User: What surface does this nanobody cover on its target, a HAD domain-containing protein from Selenomonas?

Target: MFDFFIRAKPRLGQHLGIFLDVDGVLNTEADWHQPLMLNRRCVKAFQSAMELASTRFEEVSVILSSSWRLGWNPENQPRHLRELCRAVPIAGITPQAQSALPKGQRGREIRYYLKRHEMDAYVVVDDDIELFSRDDRVAMPIFLTDARTGFTLADGKRLIELVKKWSVRASENP

Starting nanobody: QVQLVESGGGLVQAGGSLRLSCAASGSFDGVKYRGWYRQAPGKQRELVAAISSAGNTAYADSVKGRFTLSRDNAKNTVYLQMNSLKPEDTAVYYCNVAARLDYWGQGTQVTVSS

Folding the sequences together gives this model.
Amino acid sequence: MFDFFIRAKPRLGQHLGIFLDVDGVLNTEADWHQPLMLNRRCVKAFQSAMELASTRFEEVSVILSSSWRLGWNPENQPRHLRELCRAVPIAGITPQAQSALPKGQRGREIRYYLKRHEMDAYVVVDDDIELFSRDDRVAMPIFLTDARTGFTLADGKRLIELVKKWSVRASENP
Amino acid sequence: QVQLVESGGGLVQAGGSLRLSCAASGSFDGVKYRGWYRQAPGKQRELVAAISSAGNTAYADSVKGRFTLSRDNAKNTVYLQMNSLKPEDTAVYYCNVAARLDYWGQGTQVTVSS
Repeated sequence: MFDFFIRAKPRLGQHLGIFLDVDGVLNTEADWHQPLMLNRRCVKAFQSAMELASTRFEEVSVILSSSWRLGWNPENQPRHLRELCRAVPIAGITPQAQSALPKGQRGREIRYYLKRHEMDAYVVVDDDIELFSRDDRVAMPIFLTDARTGFTLADGKRLIELVKKWSVRASENP
Repeated sequence: QVQLVESGGGLVQAGGSLRLSCAASGSFDGVKYRGWYRQAPGKQRELVAAISSAGNTAYADSVKGRFTLSRDNAKNTVYLQMNSLKPEDTAVYYCNVAARLDYWGQGTQVTVSS
């Protein structure tokens, strides 16, 4: 009786992937005086966004797309990732592209990951649109942060709205 | 337009020293940090050391106290002084500039023999 009264919220899908940059997202320009520094406010705001996403998806996976990702594996997190991994469970990293062309590199690396890993929806969180080709800017759900503030609490709601918008678009045009 | 050229790699006996250089052509807008990563065979590329525009440094635990990262802004160059080298330091060393875009060098081999 009580269990019948409690219903799960409508899901947008089974599995959401969040491709996460760090610099300008989990820190701010003001933090860049120290290499590899996290901003606690930004991290807490992103954690809140993950909690919100978990009400809409059975599984939420964070995939690092930042250069910070290099050296991560599920058995061993290097020192520069320890604080991040304690605060944000990391499910994987994007592979490093072999190209010397930095423009569009982030999008290429994300596409390589998506080809090898199934998920119902994804979103890219980054502060710099120049990391993505013109085609990727149209084809991908890219949530841009402002590097001066990093990820904010208000960004969490906007992120979920972007995911919803792209889920409808994908179902109408598979 | 921007290129990073590493030099100073080579073969050295354990306990020895090497100095890596990374010269950049051109200028960078919005530099967050510069530094070095390394990749041993069969492993992922990992951070070794980073230096911010303010001159603050960060090091991997495995190299702290043995490696020193420095810069010469006039030459647009960063240096990695590697002392007390161990066989575990054997890898390809890549310089990196984290700016608005990520820039990478082609790598220089460091081999430490026992």

Expert: It covers a patch of loops and helices, including the target's stretch from W32 to L36, the basic R79 and R82, and the acidic D23 and D128. Numbering is sequential along each chain, not an antibody scheme. All structures and effects here come from comparing predicted interfaces, with nothing measured.

User: The first round changes the nanobody's K to I at position 32, in CDR1. What happens?

Expert: The substitution is computed to be unfavorable, so the starting design remains the running best. Both side chains rest against the target's D23 and W32. Lysine's positive charge may suit the acidic D23, even without a salt bridge.

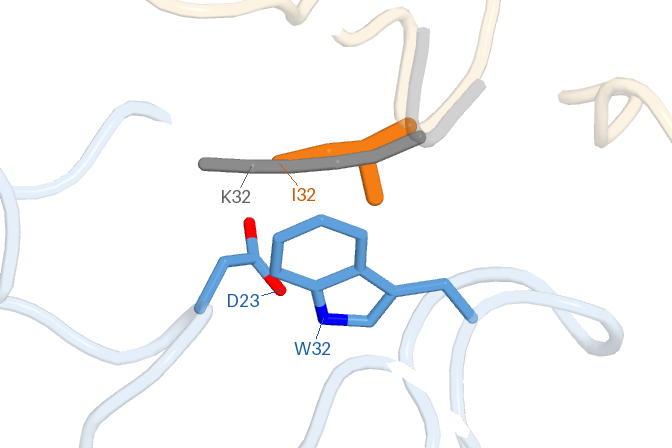
K to I at position 32 beside target D23 and W32, with the old side chain gray, the new one orange and target residues blue. These views use one predicted model apiece and draw its polar contacts as dashes; the description keeps to bonds found in a majority of the models.

User: What about T to I at position 57, in CDR2?

Expert: That is computed to be unfavorable. Threonine grazes the target's Q34 and P35, isoleucine only Q34. The binder's K64 also leaves the similarly charged target R79, which ought to help, so the contacts offer no clear explanation.

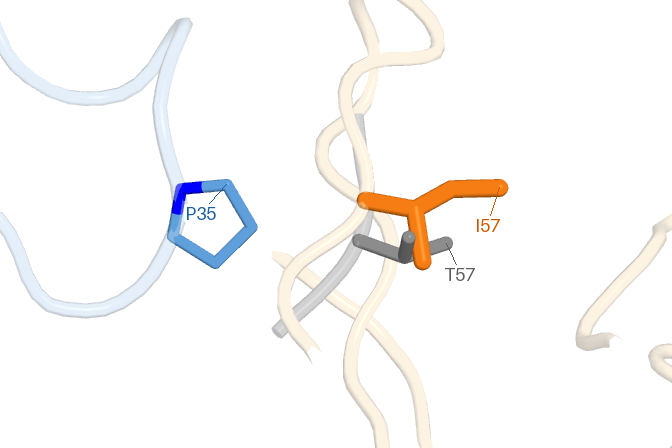
T to I at position 57, with target P35.

User: And R to Y at position 100, in CDR3?

Expert: It is computed to be strongly unfavorable. Arginine forms a salt bridge with the target's D128, whereas tyrosine merely lies against it. Losing the charge pairing is the likely cost.

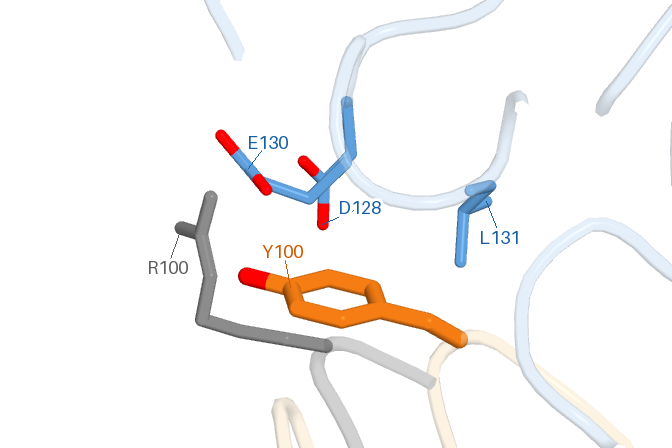
R to Y at position 100, with target D128, E130 and L131.

User: How does N to T at position 56, in CDR2, fare?

Expert: The swap is computed to be unfavorable. Threonine keeps asparagine's hydrogen bond to the target's H33 backbone and its contact with Q34, and adds P35. Elsewhere, binder S52 gains target Q34 while binder L101 loses target P102. Preserving the hydrogen bond is apparently not enough.

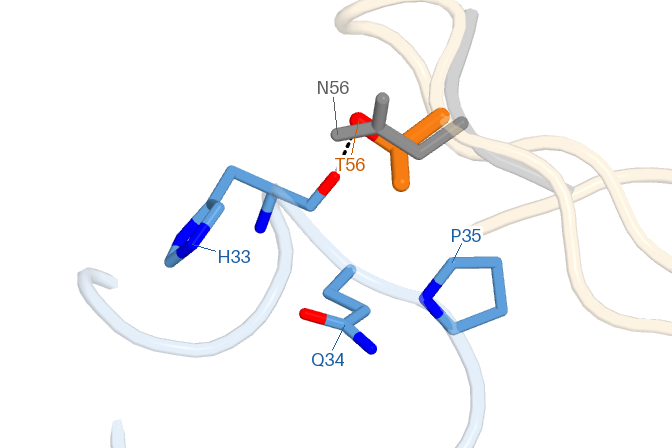
N to T at position 56, with target H33, Q34 and P35.

User: What does S to D at position 52, also in CDR2, do?

Expert: It is computed to be highly unfavorable. Serine sits against the target's H33 and P35 and hydrogen-bonds to the H33 backbone. With aspartate the nanobody cannot be placed reliably, so its contacts are unknown. The spot may be too tight for it.

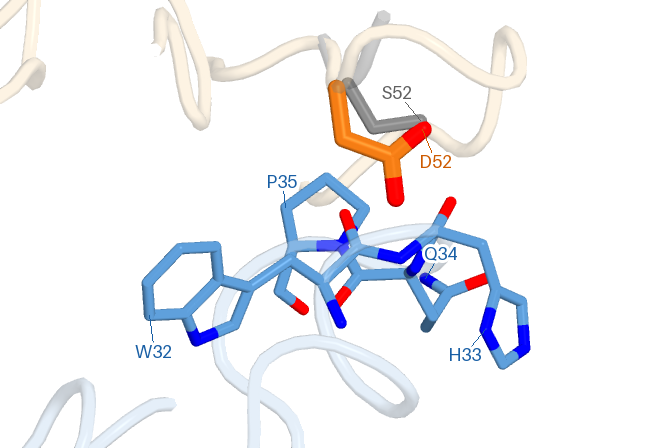
S to D at position 52, overlaid on the earlier design's pose, with target W32 through P35.

User: And N to L at position 56?

Expert: Leucine is computed to be unfavorable. It touches the target's H33 but gives up the backbone hydrogen bond and the Q34 contact, while binder Y33 gains a hydrogen bond to target D23. Taken with threonine, this suggests that asparagine's shape and polarity both matter.

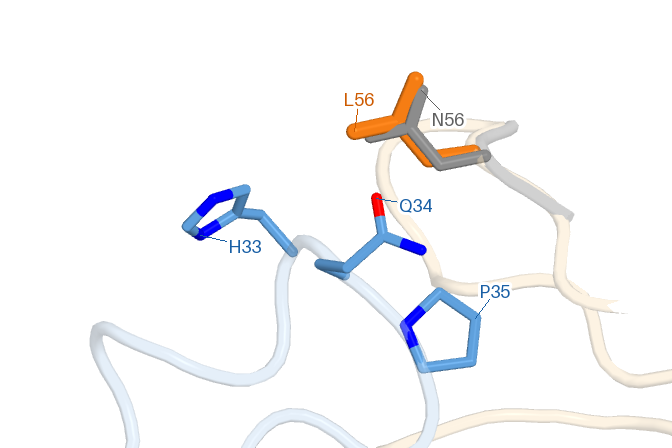
N to L at position 56, with target H33, Q34 and P35.

User: What comes of A to V at position 58, just along the chain?

Expert: The effect is computed to be about neutral, and alanine stays. Valine turns a glancing contact with the target's P35 into a fuller one, to no evident benefit.

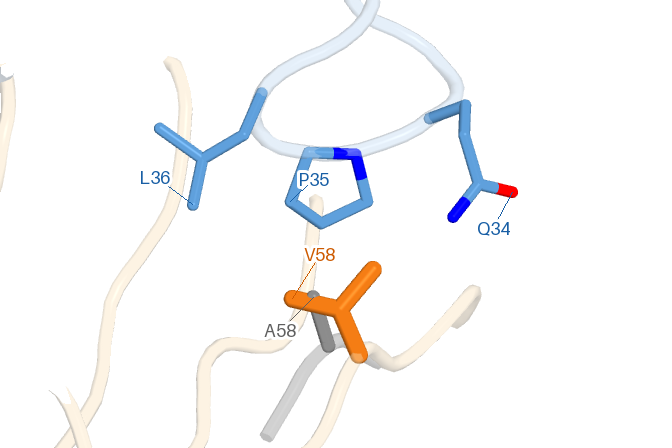
A to V at position 58, with target Q34, P35 and L36.

User: How about K to L at position 32?

Expert: This round is computed to be unfavorable. Like isoleucine, leucine keeps the contacts with target D23 and W32. Both are shorter than lysine and uncharged, so its reach or charge probably contributes.

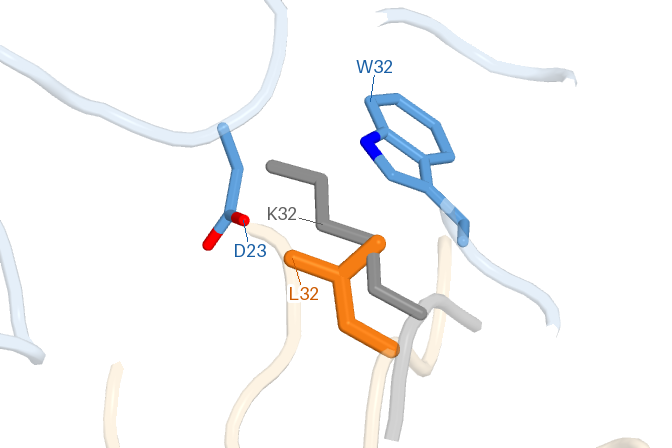
K to L at position 32, with target D23 and W32.

User: And S to L at position 52?

Expert: It is computed to be strongly unfavorable, and the model finds no trustworthy binding position. Leucine is bulkier than serine and cannot make its side-chain hydrogen bond to the target's H33 backbone.

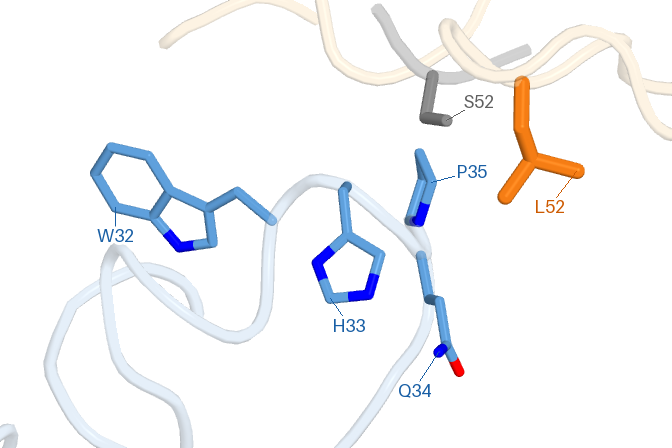
S to L at position 52, overlaid on the earlier design's pose, with target W32 through P35.

User: What about S to Q at position 52?

Expert: Glutamine is computed to be very unfavorable too, again leaving the placement uncertain. Acidic, hydrophobic and neutral polar replacements all fare badly and all are larger than serine, which suggests little room beside the target's H33 and P35.

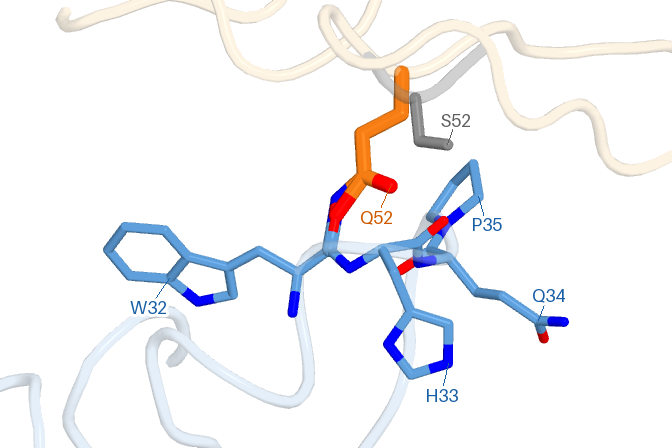
S to Q at position 52, overlaid on the earlier design's pose, with target W32 through P35.

User: What happens with G to R at position 30, in CDR1?

Expert: The substitution is computed to be favorable, and this design becomes the running best. Glycine only brushes the target's W32, while arginine forms salt bridges with D127 and D128. A long, positive side chain appears to suit this acidic loop.

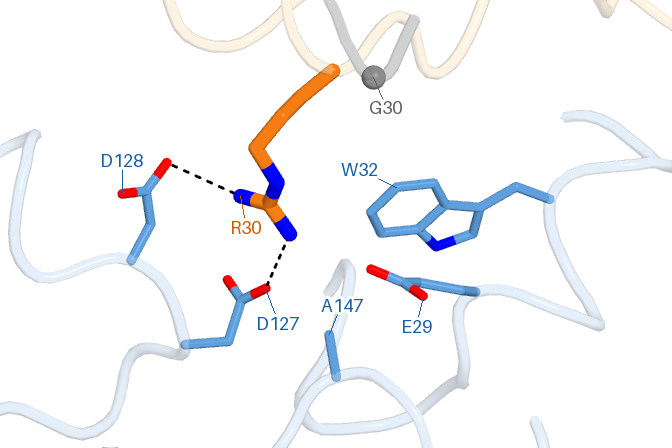
G to R at position 30, with target E29, W32, D127, D128 and A147.

User: From there, what does R to L at position 30 do?

Expert: It is computed to be unfavorable, so arginine stays. The salt bridges vanish, and leucine just skims the target's E29 and W32. That points to charge pairing, more than bulk, as arginine's contribution.

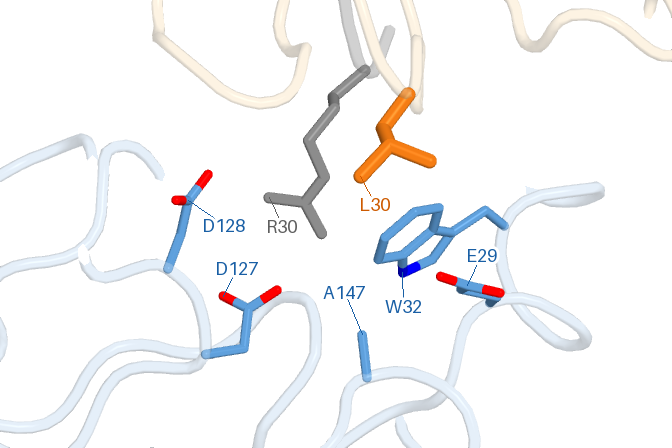
R to L at position 30, with target E29, W32, D127, D128 and A147.

User: And A to T at position 54, in CDR2?

Expert: This one is computed to be roughly neutral and is not kept. Alanine leans against the target's H33, while threonine hydrogen-bonds to its backbone. The trade seems to be even.

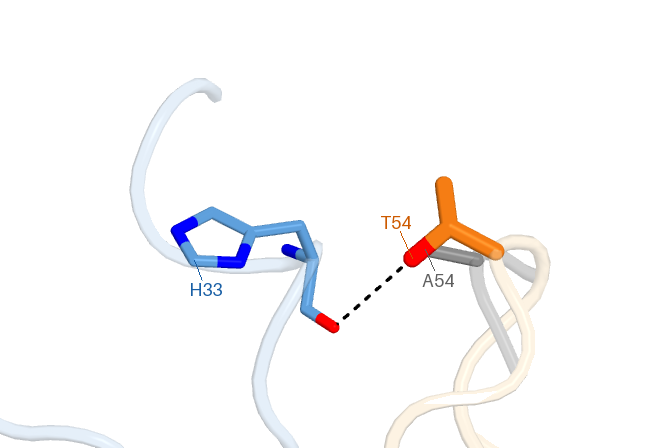
A to T at position 54, with target H33.

User: How does D to S at position 29, in CDR1, compare?

Expert: It is computed to make little difference, and aspartate remains. Neither residue has a consistent contact with the target. Elsewhere, binder R100 picks up target L131 and binder D102 picks up target S67, without apparent gain.

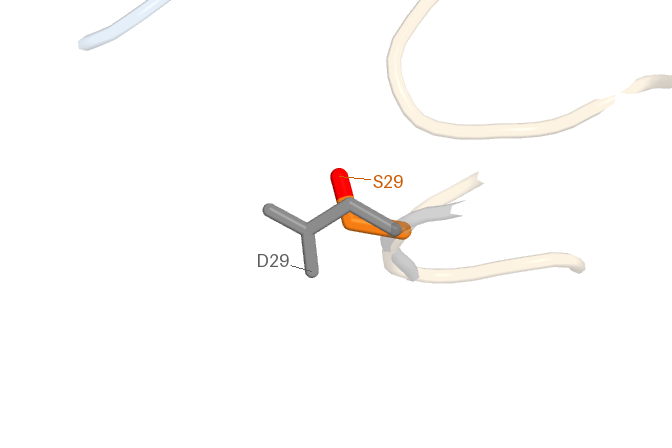
D to S at position 29, with no target residue near enough to draw.

User: What about L to Y at position 101, in CDR3?

Expert: Tyrosine is computed to be favorable and joins R30 in the running best. In the preceding design, leucine contacts the target's P102, whereas tyrosine spans P102, K103 and L131. Its broad ring plausibly covers more of their nonpolar surface, including the lysine's hydrocarbon stem.

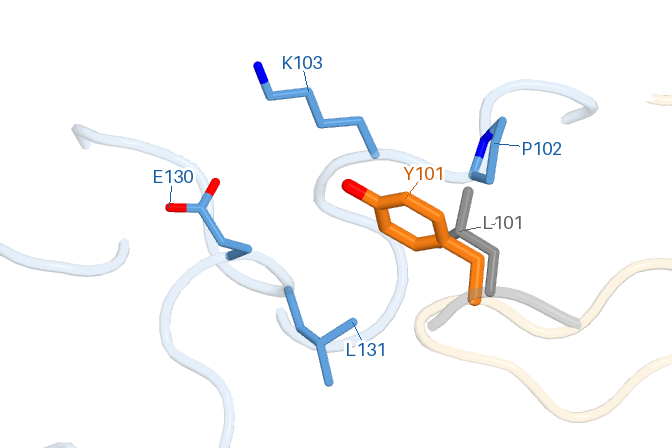
L to Y at position 101, with target P102, K103, E130 and L131.

User: And A to N at position 98, in the same loop?

Expert: The result is computed to be essentially neutral, so alanine is retained. Alanine makes no lasting target contact, and asparagine adds a hydrogen bond to the target's S67. That bond may only repay the cost of taking a polar group away from water.

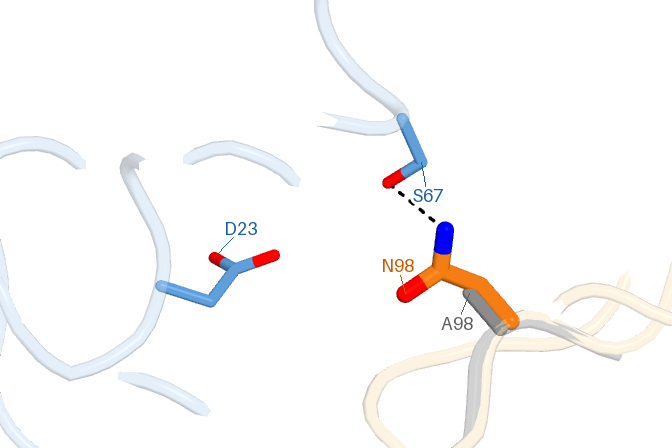
A to N at position 98, with target D23 and S67.

User: What does A to L at position 58 do?

Expert: It is computed to be about neutral and is not carried forward. Alanine grazes the target's P35, while leucine reaches L36. As with valine, the extra hydrophobic contact brings no clear return.

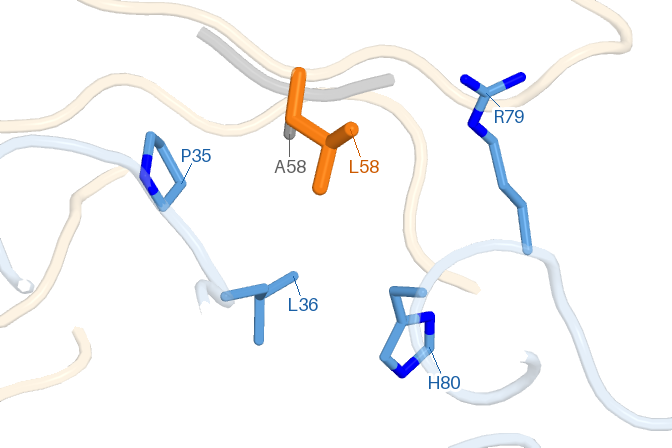
A to L at position 58, with target P35, L36, R79 and H80.

User: Which design is best overall, and what does this target want?

Expert: The best carries G to R at position 30 and L to Y at position 101. It is computed to be far more favorable than the start, with a confidently predicted interface.

Best design: QVQLVESGGGLVQAGGSLRLSCAASGSFDRVKYRGWYRQAPGKQRELVAAISSAGNTAYADSVKGRFTLSRDNAKNTVYLQMNSLKPEDTAVYYCNVAARYDYWGQGTQVTVSS

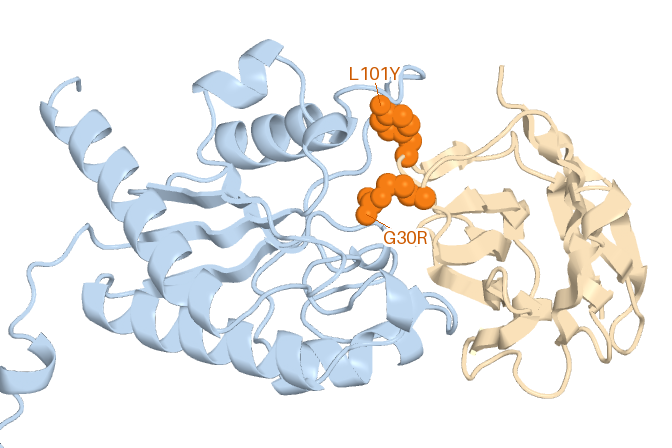
The whole final complex, with the target pale blue, the binder pale orange and side chains that differ from the start as orange spheres.

The predictions favor long, positive side chains facing the target's acidic residues. Binder R30 pairs with E29, D127 and D128 in the final model, R100 pairs with D128, and K32 lies against D23 and W32. They also favor tyrosine at binder position 101, across target P102, K103 and L131. Along the target's H33 to P35, they favor a small serine at binder position 52 and asparagine at 56, both hydrogen-bonded to the H33 backbone.

Other modelled contacts go untested by substitution, including binder D61 with target R79 and R82, and binder Y37 and W104 with target L70.

The predictions argue against uncharged replacements at binder positions 30, 32 and 100, isoleucine at 57, and especially larger residues at 52. The substitutions tried at 29, 54, 58 and 98 are tolerated, but their new contacts bring no computed advantage.